# A nanobody against a DGC domain-containing protein

The target is a DGC domain-containing protein from Thermodesulfitimonas autotrophica, possibly a single domain of it: MEKQDGHRVAIFTCAGGSNTGQTANAAGVKLAQAGLGYLACLAGVGAGAENTLKKLAQAQKVVVIDGCPVACAKGMLEKAGVKVDCHVEVMALGVKKDLGVLVPDPAAVARVCEAVKEEMERRGSKAE

The starting binder is a nanobody of 112 residues: EVQLVESGGGLVQAGGSLRLSCVASGITLGNGYNAWYRQPPGNERDWVATILRRRTFYADSVKGRFTVSRDNAKNTLYLQMNSLEPEDTATYYCWDRNANIWGQGTLVTVSS

Computed backbone of the complex, before any changes:
């Protein structure tokens, strides 16, 4: 396992039923497939699922992508005793909520992915 | 100032036991996320055990032999190590994930 192995970074996303929530999830999927981390199960944290928590127990960094300012995913992790290292809100990047369309705009997904990568780089430099 | 200080390391024969302590100051461990890692000589730091709130998790290599616990009254994290093997030889580090603070480590040497 490399230091940049996906198991060291847990990526959580909003599971909401809006285009902004779907954009958060799509970004999380792309980042996980690109090797930034693994896509973790937010529902498993809420349910106390053993396998979810065991993987989280090995995670060195926690990334959360929320669709909106309510920040439900971040809130769930904080209630579980887990500080979020990188938090990105889709709407804060200028993505508007669109009630008629759940399929995320690829340009918006790309913007979220870049914001996560930038935030991870900033925190890595600051920690050093 | 926030720091974690490990103690309890030393030389022990295979089959023996040791208890490591990690005293926290400047932060409260509480119901947080605390872990033990170890770095064998010449190798990368490996995960050993985590206590997250009331749940504990272990690397397969130490499950059944090591026990992680936390005493909130003493603000101290423990690692009880039983049935030690030469492969357990390493510097052991205490970590508070949420504050991202590591201790300086305590050396455990297990002789055959």
């Amino acid at each position: 396992m490399e230091k940049q192995d996906g198991h060291r970074v847990a990526i959580f996303t909003c599971a909401g039923g809006s285009n902004t929530g779907q954009t958060a999830n799509a970004a999380g999927v792309k980042l996980a497939q690109a090797g930034l981390g693994y896509l973790a199960c937010l529902a498993g944290v809420g349910a106390g699922a053993e396998n979810t928590l065991k993987k989280l127990a090995q995670a060195q960094k926690v990334v959360v992508i929320d669709g909106c300012p309510v920040a439900c995913a971040k809130g769930m992790l904080e209630k579980a005793g887990v500080k979020v290292d990188c938090h990105v809100e889709v709407m804060a990047l200028g993505v508007k909520k669109d009630l008629g369309v759940l399929v995320p705009d690829p340009a918006a997904v790309a913007r979220v992915c870049e914001a996560v990568k930038e935030e991870m780089e900033r925190r890595g430099s600051k920690a050093e | 100032e926030v720091q974690l200080v490990e103690s309890g390391g030393g030389l022990v024969q295979a089959g023996g036991s040791l208890r490591l302590s990690c005293v926290a100051s400047g932060i409260t461990l509480g119901n947080g996320y605390n872990a033990w890692y170890r770095q064998p000589p010449g190798n990368e730091r490996d995960w050993v055990a985590t206590i997250l709130r009331r749940r504990t998790f272990y690397a397969d290599s130490v499950k059944g032999r090591f026990t992680v616990s936390r005493d909130n009254a003493k603000n101290t994290l423990y690692l009880q190590m039983n049935s030690l093997e030469p492969e357990d030889t390493a510097t052991y580090y205490c970590w508070d994930r949420n504050a991202n603070i590591w201790g300086q480590g305590t050396l455990v040497t297990v002789s055959s």

The site on the target spans a helical stretch from E50 to Q58, a second from E78 to A80, and the loops and strands that follow them, including Q60, K61, G81, V82, K83 and D85. It offers nonpolar side chains, exposed backbone groups and charges of both signs. Residues are numbered sequentially along each chain, not by an antibody scheme.

The nanobody begins with Y33 of CDR1 and T50 and F57 of CDR2 gathered around target A57. Its R97 and N98, in CDR3, engage the segment from target G81 to D85, and its framework D60 pairs with target K54.

All structures and outcomes here are computed, not measured. Each variant is built on the best design so far, the incumbent, and compared with it. Edits always refer to the binder.

## 1. T50S

T50S gives a predicted loss. In the starting design, this CDR2 threonine packs against target A57 and hydrogen-bonds to its backbone. Serine keeps the hydroxyl but lacks the methyl group, and the variant finds no reliable pose. The methyl may supply packing or orient the hydroxyl in this setting. T50 stays.

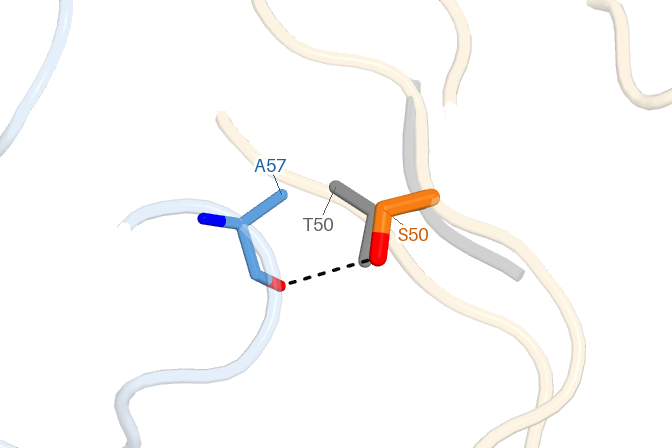
T50S beside target A57, with the old side chain in gray, the new one in orange and target residues in blue. Only one of the repeated predictions is pictured each time, with dashes for its possible hydrogen bonds; some don't hold up in repeat predictions, and the text doesn't count them.

## 2. F57Y

F57Y is strongly disfavored by the calculation. The CDR2 phenylalanine lies against target L53, K54 and A57, and with tyrosine the complex can no longer be modelled with confidence. The added hydroxyl lengthens the side chain and needs a polar partner, so it may be poorly accommodated on this helix face. The incumbent is unchanged.

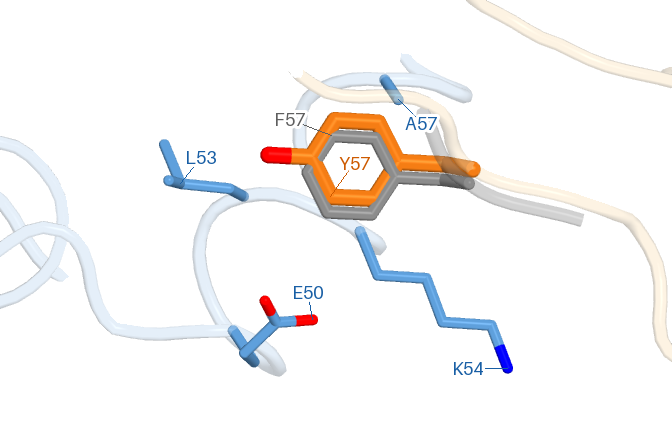
F57Y with target E50, L53, K54 and A57.

## 3. N34L + F57L + N100D

N34L + F57L + N100D is predicted to boost binding. Leucine at 57 keeps the packing on target L53 and K54 but gives up A57. In CDR3, D100 forms a salt bridge with target K61, where asparagine had no steady partner. CDR1 position 34 makes no lasting contact in either form.

Nearby binder residues adjust: Y33 reaches target V82, W47 reaches K54 and R53 reaches G81, while the hydrogen bonds from Y33 to target A59 and from T50 to A57 disappear. The new charge pair and the smaller hydrophobe are both plausible contributors, but neither is isolated. The variant becomes the incumbent.

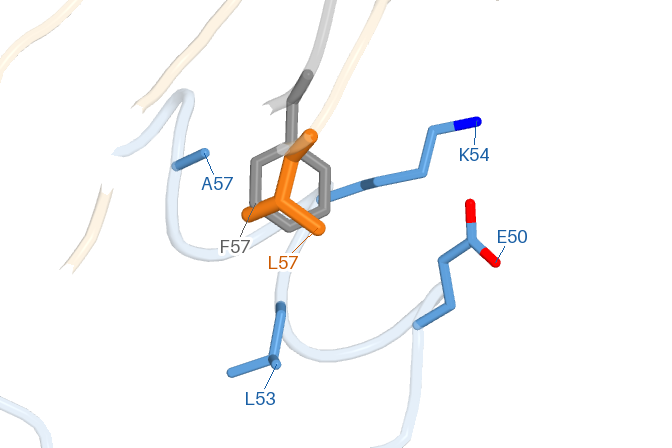
F57L with target E50, L53, K54 and A57.

## 4. T50I + L52N + R97N

The calculation returns a large loss for T50I + L52N + R97N, and no dependable pose. In the incumbent, T50 rests on target A57 and L52 of CDR2 on G81 and V82. Binder R97 packs on target V62, hydrogen-bonds to the K83 backbone and pairs with D85.

Isoleucine adds bulk at 50, asparagine makes position 52 polar, and position 97 loses both reach and charge. Any of these could be responsible, and none is kept.

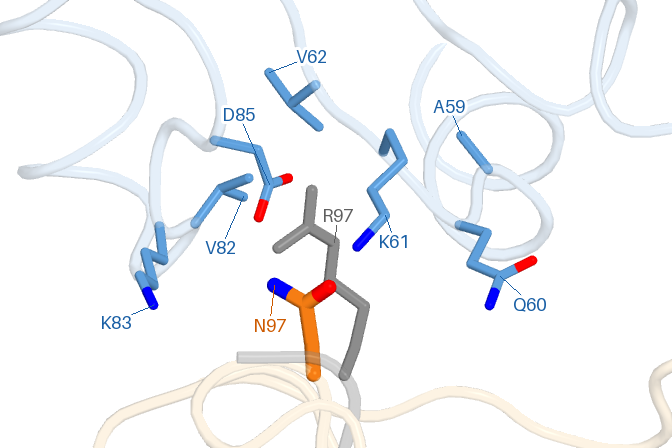
R97N, laid onto the incumbent's pose, with target residues including V62, K83 and D85.

## 5. Y33W

Y33W leaves predicted binding about the same. Tyrosine hydrogen-bonds to the backbone of target L56 and A57 and packs on A57 and V82. Tryptophan loses those bonds and packs on L56, A57 and V82. Elsewhere, binder L52 leaves target V82, R53 leaves G81 and R97 leaves V62.

The larger ring seems to trade one set of interactions for another, which suggests that the tyrosine's hydrogen bonds are replaceable. The incumbent stands.

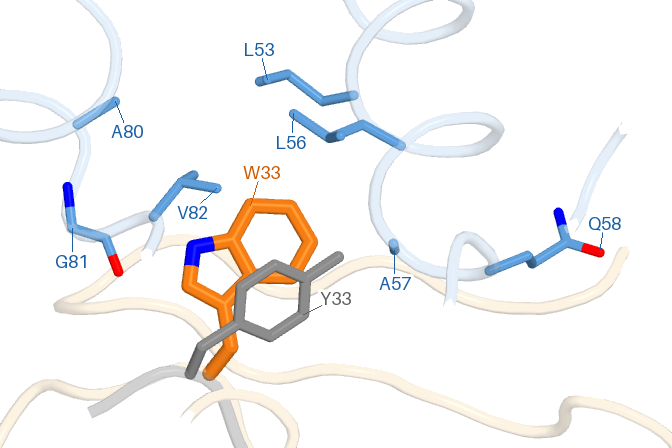
Y33W among target residues including L56, A57 and V82.

## 6. Y33P

Y33P brings a large predicted gain. Proline keeps only the packing on target V82, giving up the tyrosine's contacts with L56 and A57. New backbone hydrogen bonds appear elsewhere, from binder Y58 to target K54 and from binder R97 to target A59. Some packing is lost: W47 on target A57, R53 on G81 and R97 on V62.

A likely reading is that removing the aromatic ring lets the surrounding loops settle differently against the target. A side chain can touch less and still serve the interface better. P33 is carried forward.

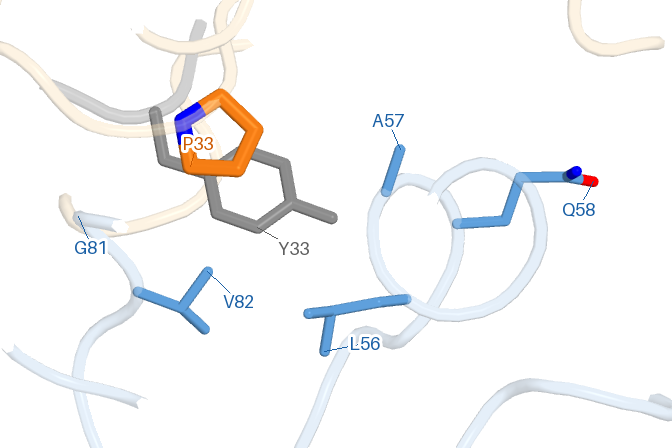
Y33P with target L56, A57, Q58, G81 and V82.

## 7. G32S + T50S

G32S + T50S is favored by the calculation. CDR1 position 32 only grazes target G81, whether glycine or serine, and S50 merely brushes A57 where threonine packed on it. The additions lie next door, as binder P33 now packs on target G81 and L52 on target L53.

T50S alone was a predicted loss in the starting design, but the threonine has since lost its hydrogen bond, and positions 33 and 57 have shrunk. Either the new setting tolerates serine or G32S outweighs its cost. The pair enters the incumbent together.

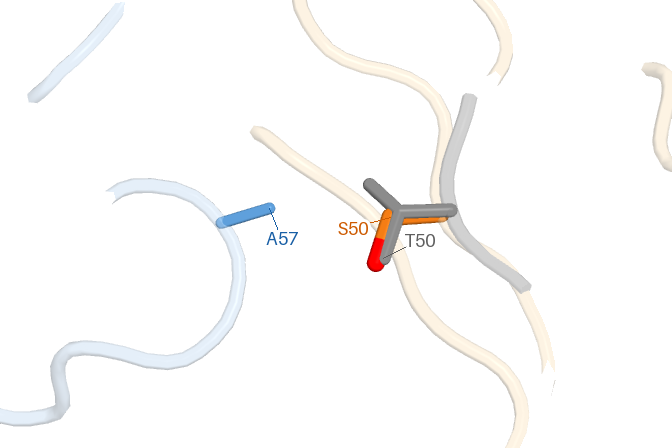
T50S beside target A57.

## 8. D100V

D100V is predicted to diminish binding. In the current pose, D100 no longer pairs with target K61 and has only a glancing contact with Q60. Valine makes no steady contact at all. Binder R97 loses a hydrogen bond that it now makes to the target Q60 backbone, and returns to packing on V62.

The aspartate may therefore act indirectly, by helping to position R97. D100 is retained.

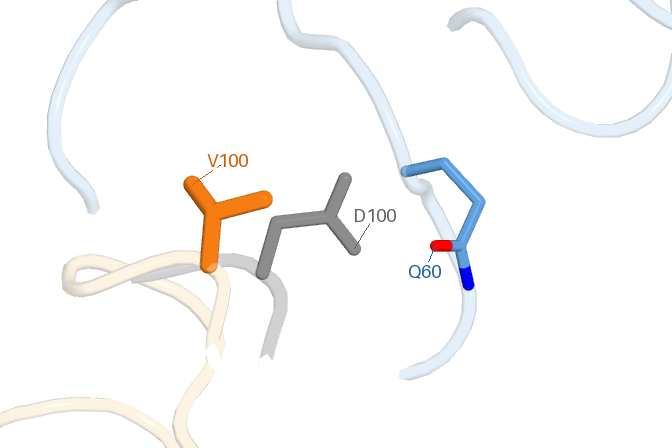
D100V near target Q60.

## 9. P33V

With P33V, the calculation shows no clear change. Proline packs on target G81 and V82, whereas valine packs on A57 and V82, and binder L52 shifts from target L53 to A57.

Since valine does about as well, the earlier predicted gain at this position probably owes more to compact, nonpolar shape than to proline's constrained backbone. P33 remains in place.

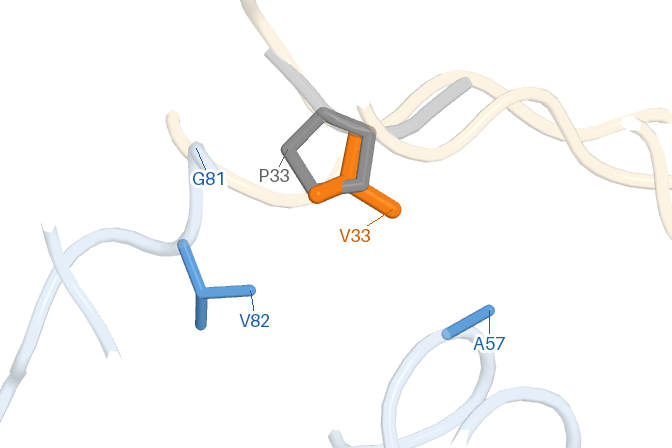
P33V with target A57, G81 and V82.

## 10. R55V + D100K

R55V + D100K registers a predicted loss. In CDR2, valine preserves the arginine's packing on target L53 but cannot make its hydrogen bond to the G48 backbone. K100 gains a hydrogen bond to the target Q60 backbone and a salt bridge with D85, both partners of binder R97 in the incumbent. R97 again loses Q60 and packs on V62.

The lysine may be competing with R97, or the missing bond to target G48 may be the greater cost. Neither edit is adopted.

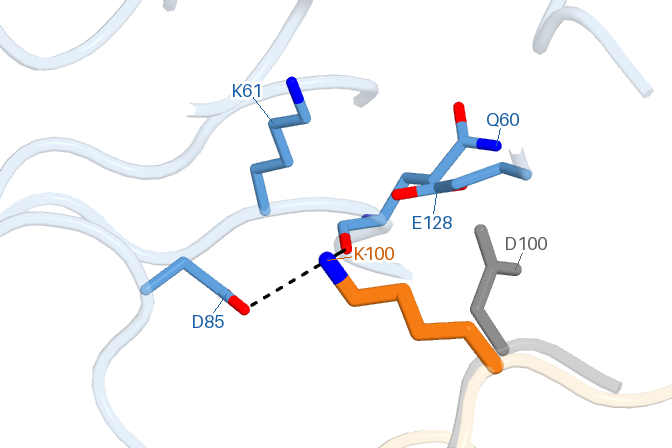
D100K with target Q60, K61, D85 and E128.

## 11. R97V + N98L

R97V + N98L is strongly disfavored in the calculation, which yields no trustworthy pose. In the incumbent, R97 hydrogen-bonds to the backbone of target A59, Q60 and K83 and forms a salt bridge with D85. N98 hydrogen-bonds to the backbone of target G81 and K83 and packs on K83.

Hydrocarbon side chains can supply neither hydrogen bonds nor charge, so this polar patch is probably left unsatisfied. The incumbent keeps both residues.

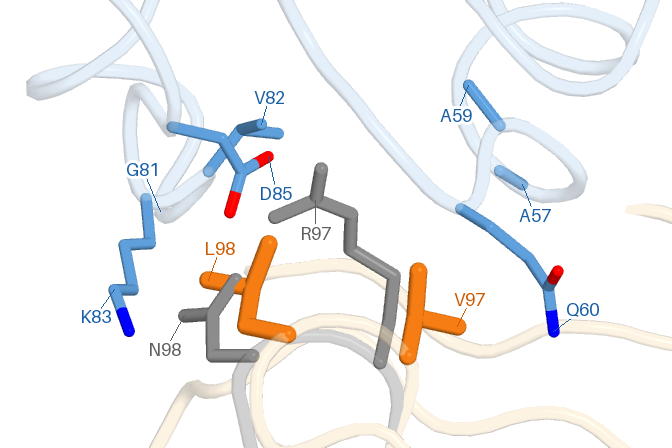
R97V + N98L, laid onto the incumbent's pose, with target residues including A59, Q60, G81, K83 and D85.

## 12. N98Q + D100E

A large predicted loss follows N98Q + D100E, although each edit adds only a methylene group. Q98 loses the asparagine's hydrogen bonds to target G81 and K83 and stays only faintly in touch with K83. E100 reaches salt bridges with target K61 and K83, but also comes close to the like charge of D85. Binder R97 once more loses its bond to target Q60.

Backbone hydrogen bonds demand precise geometry, and the new charge pairs apparently fail to make up for the disruption. The variant is set aside.

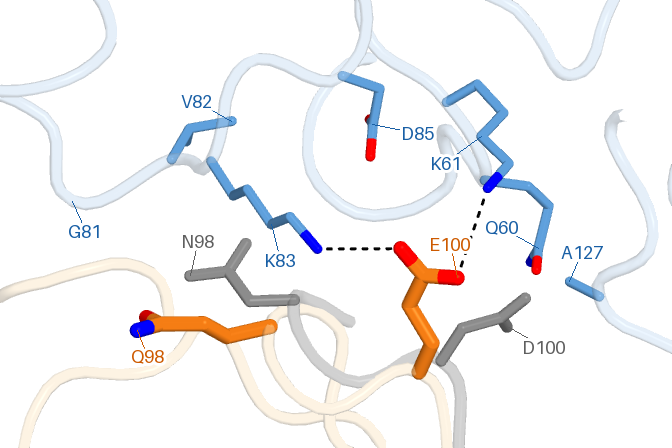
N98Q + D100E with target residues including Q60, K61, G81, K83 and D85.

## 13. R97V + N98E

R97V + N98E is predicted to diminish binding sharply, and its placement on the target is uncertain. Valine again removes the arginine's hydrogen bonding and its pairing with target D85. Glutamate at 98 could in principle attract target K83, but unlike asparagine its side chain cannot donate a hydrogen bond to a backbone carbonyl.

Charge at 98 does no more than leucine to rescue a design lacking R97. Both edits are dropped.

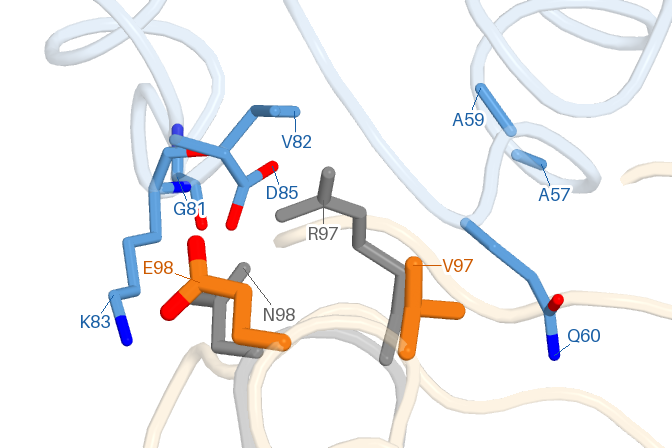
R97V + N98E, laid onto the incumbent's pose, with target residues including Q60, G81, K83 and D85.

## 14. R97L

R97L produces a large predicted loss, with no well-defined pose. Leucine retains some of arginine's aliphatic bulk but lacks the guanidinium group suited to target D85 and the backbone around A59, Q60 and K83.

This edit isolates the position, showing that losing the arginine can be enough to undo the modelled interface. It also means that the paired edits at 97 and 98 say little about position 98 alone. R97 stays.

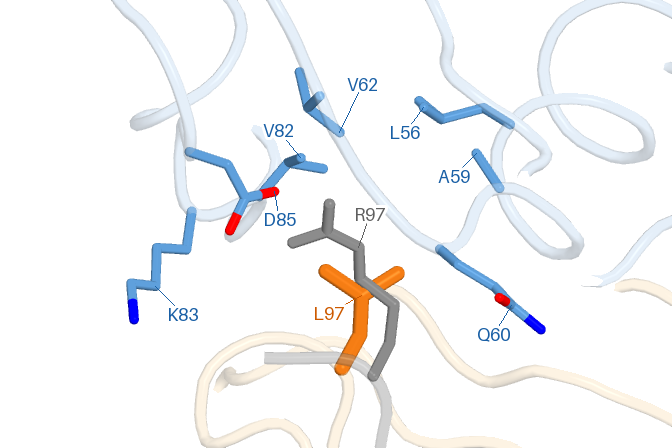
R97L with target residues including A59, Q60, V62, K83 and D85.

## 15. R53G

R53G makes little difference to predicted binding. This CDR2 arginine hydrogen-bonds to the backbone of target K79 and packs on A80, while glycine keeps only a slight contact with A80.

Removing the whole side chain costs surprisingly little, perhaps because a flexible arginine at the edge of the site pays in lost motion and hydration for what it gains. The incumbent, with R53, is kept.

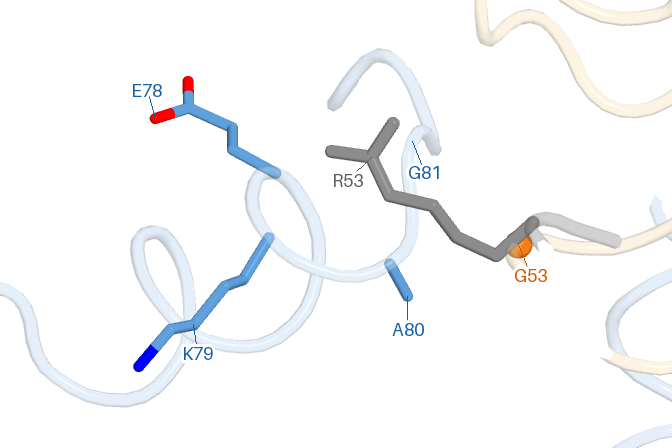
R53G with target E78, K79, A80 and G81.

## 16. L52G + L57N + D100N

The calculation heavily disfavors L52G + L57N + D100N and finds no convincing pose. In the incumbent, L52 and L57 both pack on target L53, and L57 also lies along K54. Glycine removes one of these side chains and asparagine makes the other polar, while D100N neutralizes the residue that skims target Q60.

Loss of nonpolar cover on the helix is a reasonable explanation, though the edits cannot be separated. None is carried forward.

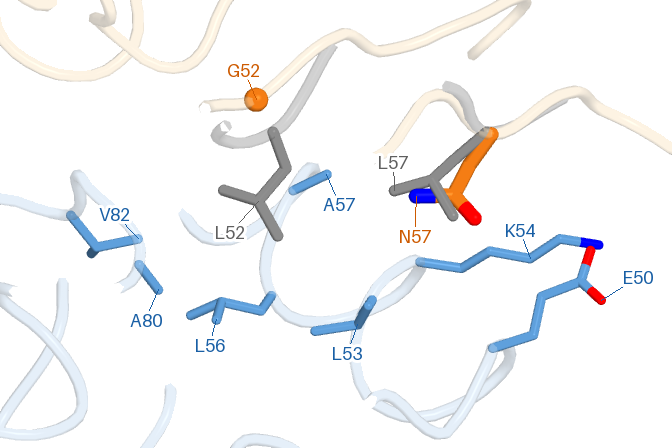
L52G + L57N, laid onto the incumbent's pose, with target residues including L53, K54 and A57.

## What the target wants from a binder

The best design overall is variant 7, which carries G32S + Y33P + N34L + T50S + F57L + N100D. It has a confidently modelled interface and a large predicted gain over the start.

Its sequence is: EVQLVESGGGLVQAGGSLRLSCVASGITLGNSPLAWYRQPPGNERDWVASILRRRTLYADSVKGRFTVSRDNAKNTLYLQMNSLEPEDTATYYCWDRNADIWGQGTLVTVSS

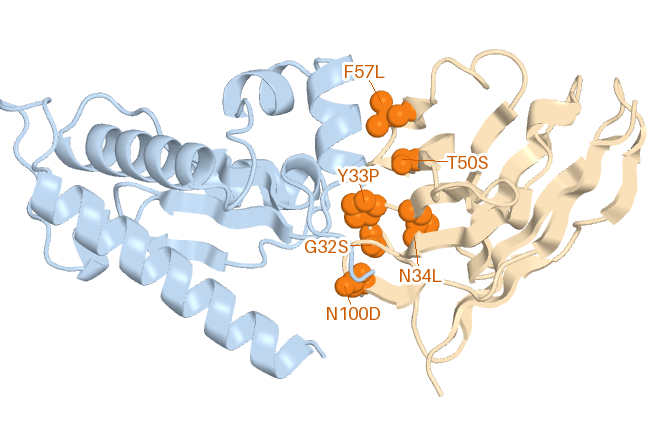
The final complex, with the target in pale blue, the binder in pale orange and the side chains that differ from the start as orange spheres.

The predictions favor a polar anchor in CDR3. The clearest case is arginine at 97, which pairs with target D85 and bonds to the backbone of A59, Q60 and K83. Asparagine at 98 appears well sized for the backbone of target G81 and K83, and aspartate at 100 may support the arginine despite making little contact itself.

They also favor compact nonpolar side chains: proline or valine at 33 against target V82 and, on evidence from combined edits, leucines at 52 and 57 against target L53. The preference at 50 appears to depend on its neighbors, and R53 can be removed at little predicted cost.

Around these positions, binder W47 packs on target K54 and Q58, and W95 on Q58 and Q60. Binder R55 bonds to the backbone of target G48, and Y58 makes a backbone hydrogen bond to K54. Framework D60 and K63 pair with target K54 and E50, respectively. None of these is tested by a single edit.

The calculations argue against replacing R97, placing a large aromatic ring at 33, introducing tyrosine at 57 or stripping nonpolar cover from the helix. They also caution against reaching for extra salt bridges from position 100, since those variants lose existing hydrogen bonds to the target's backbone and are predicted to bind less well.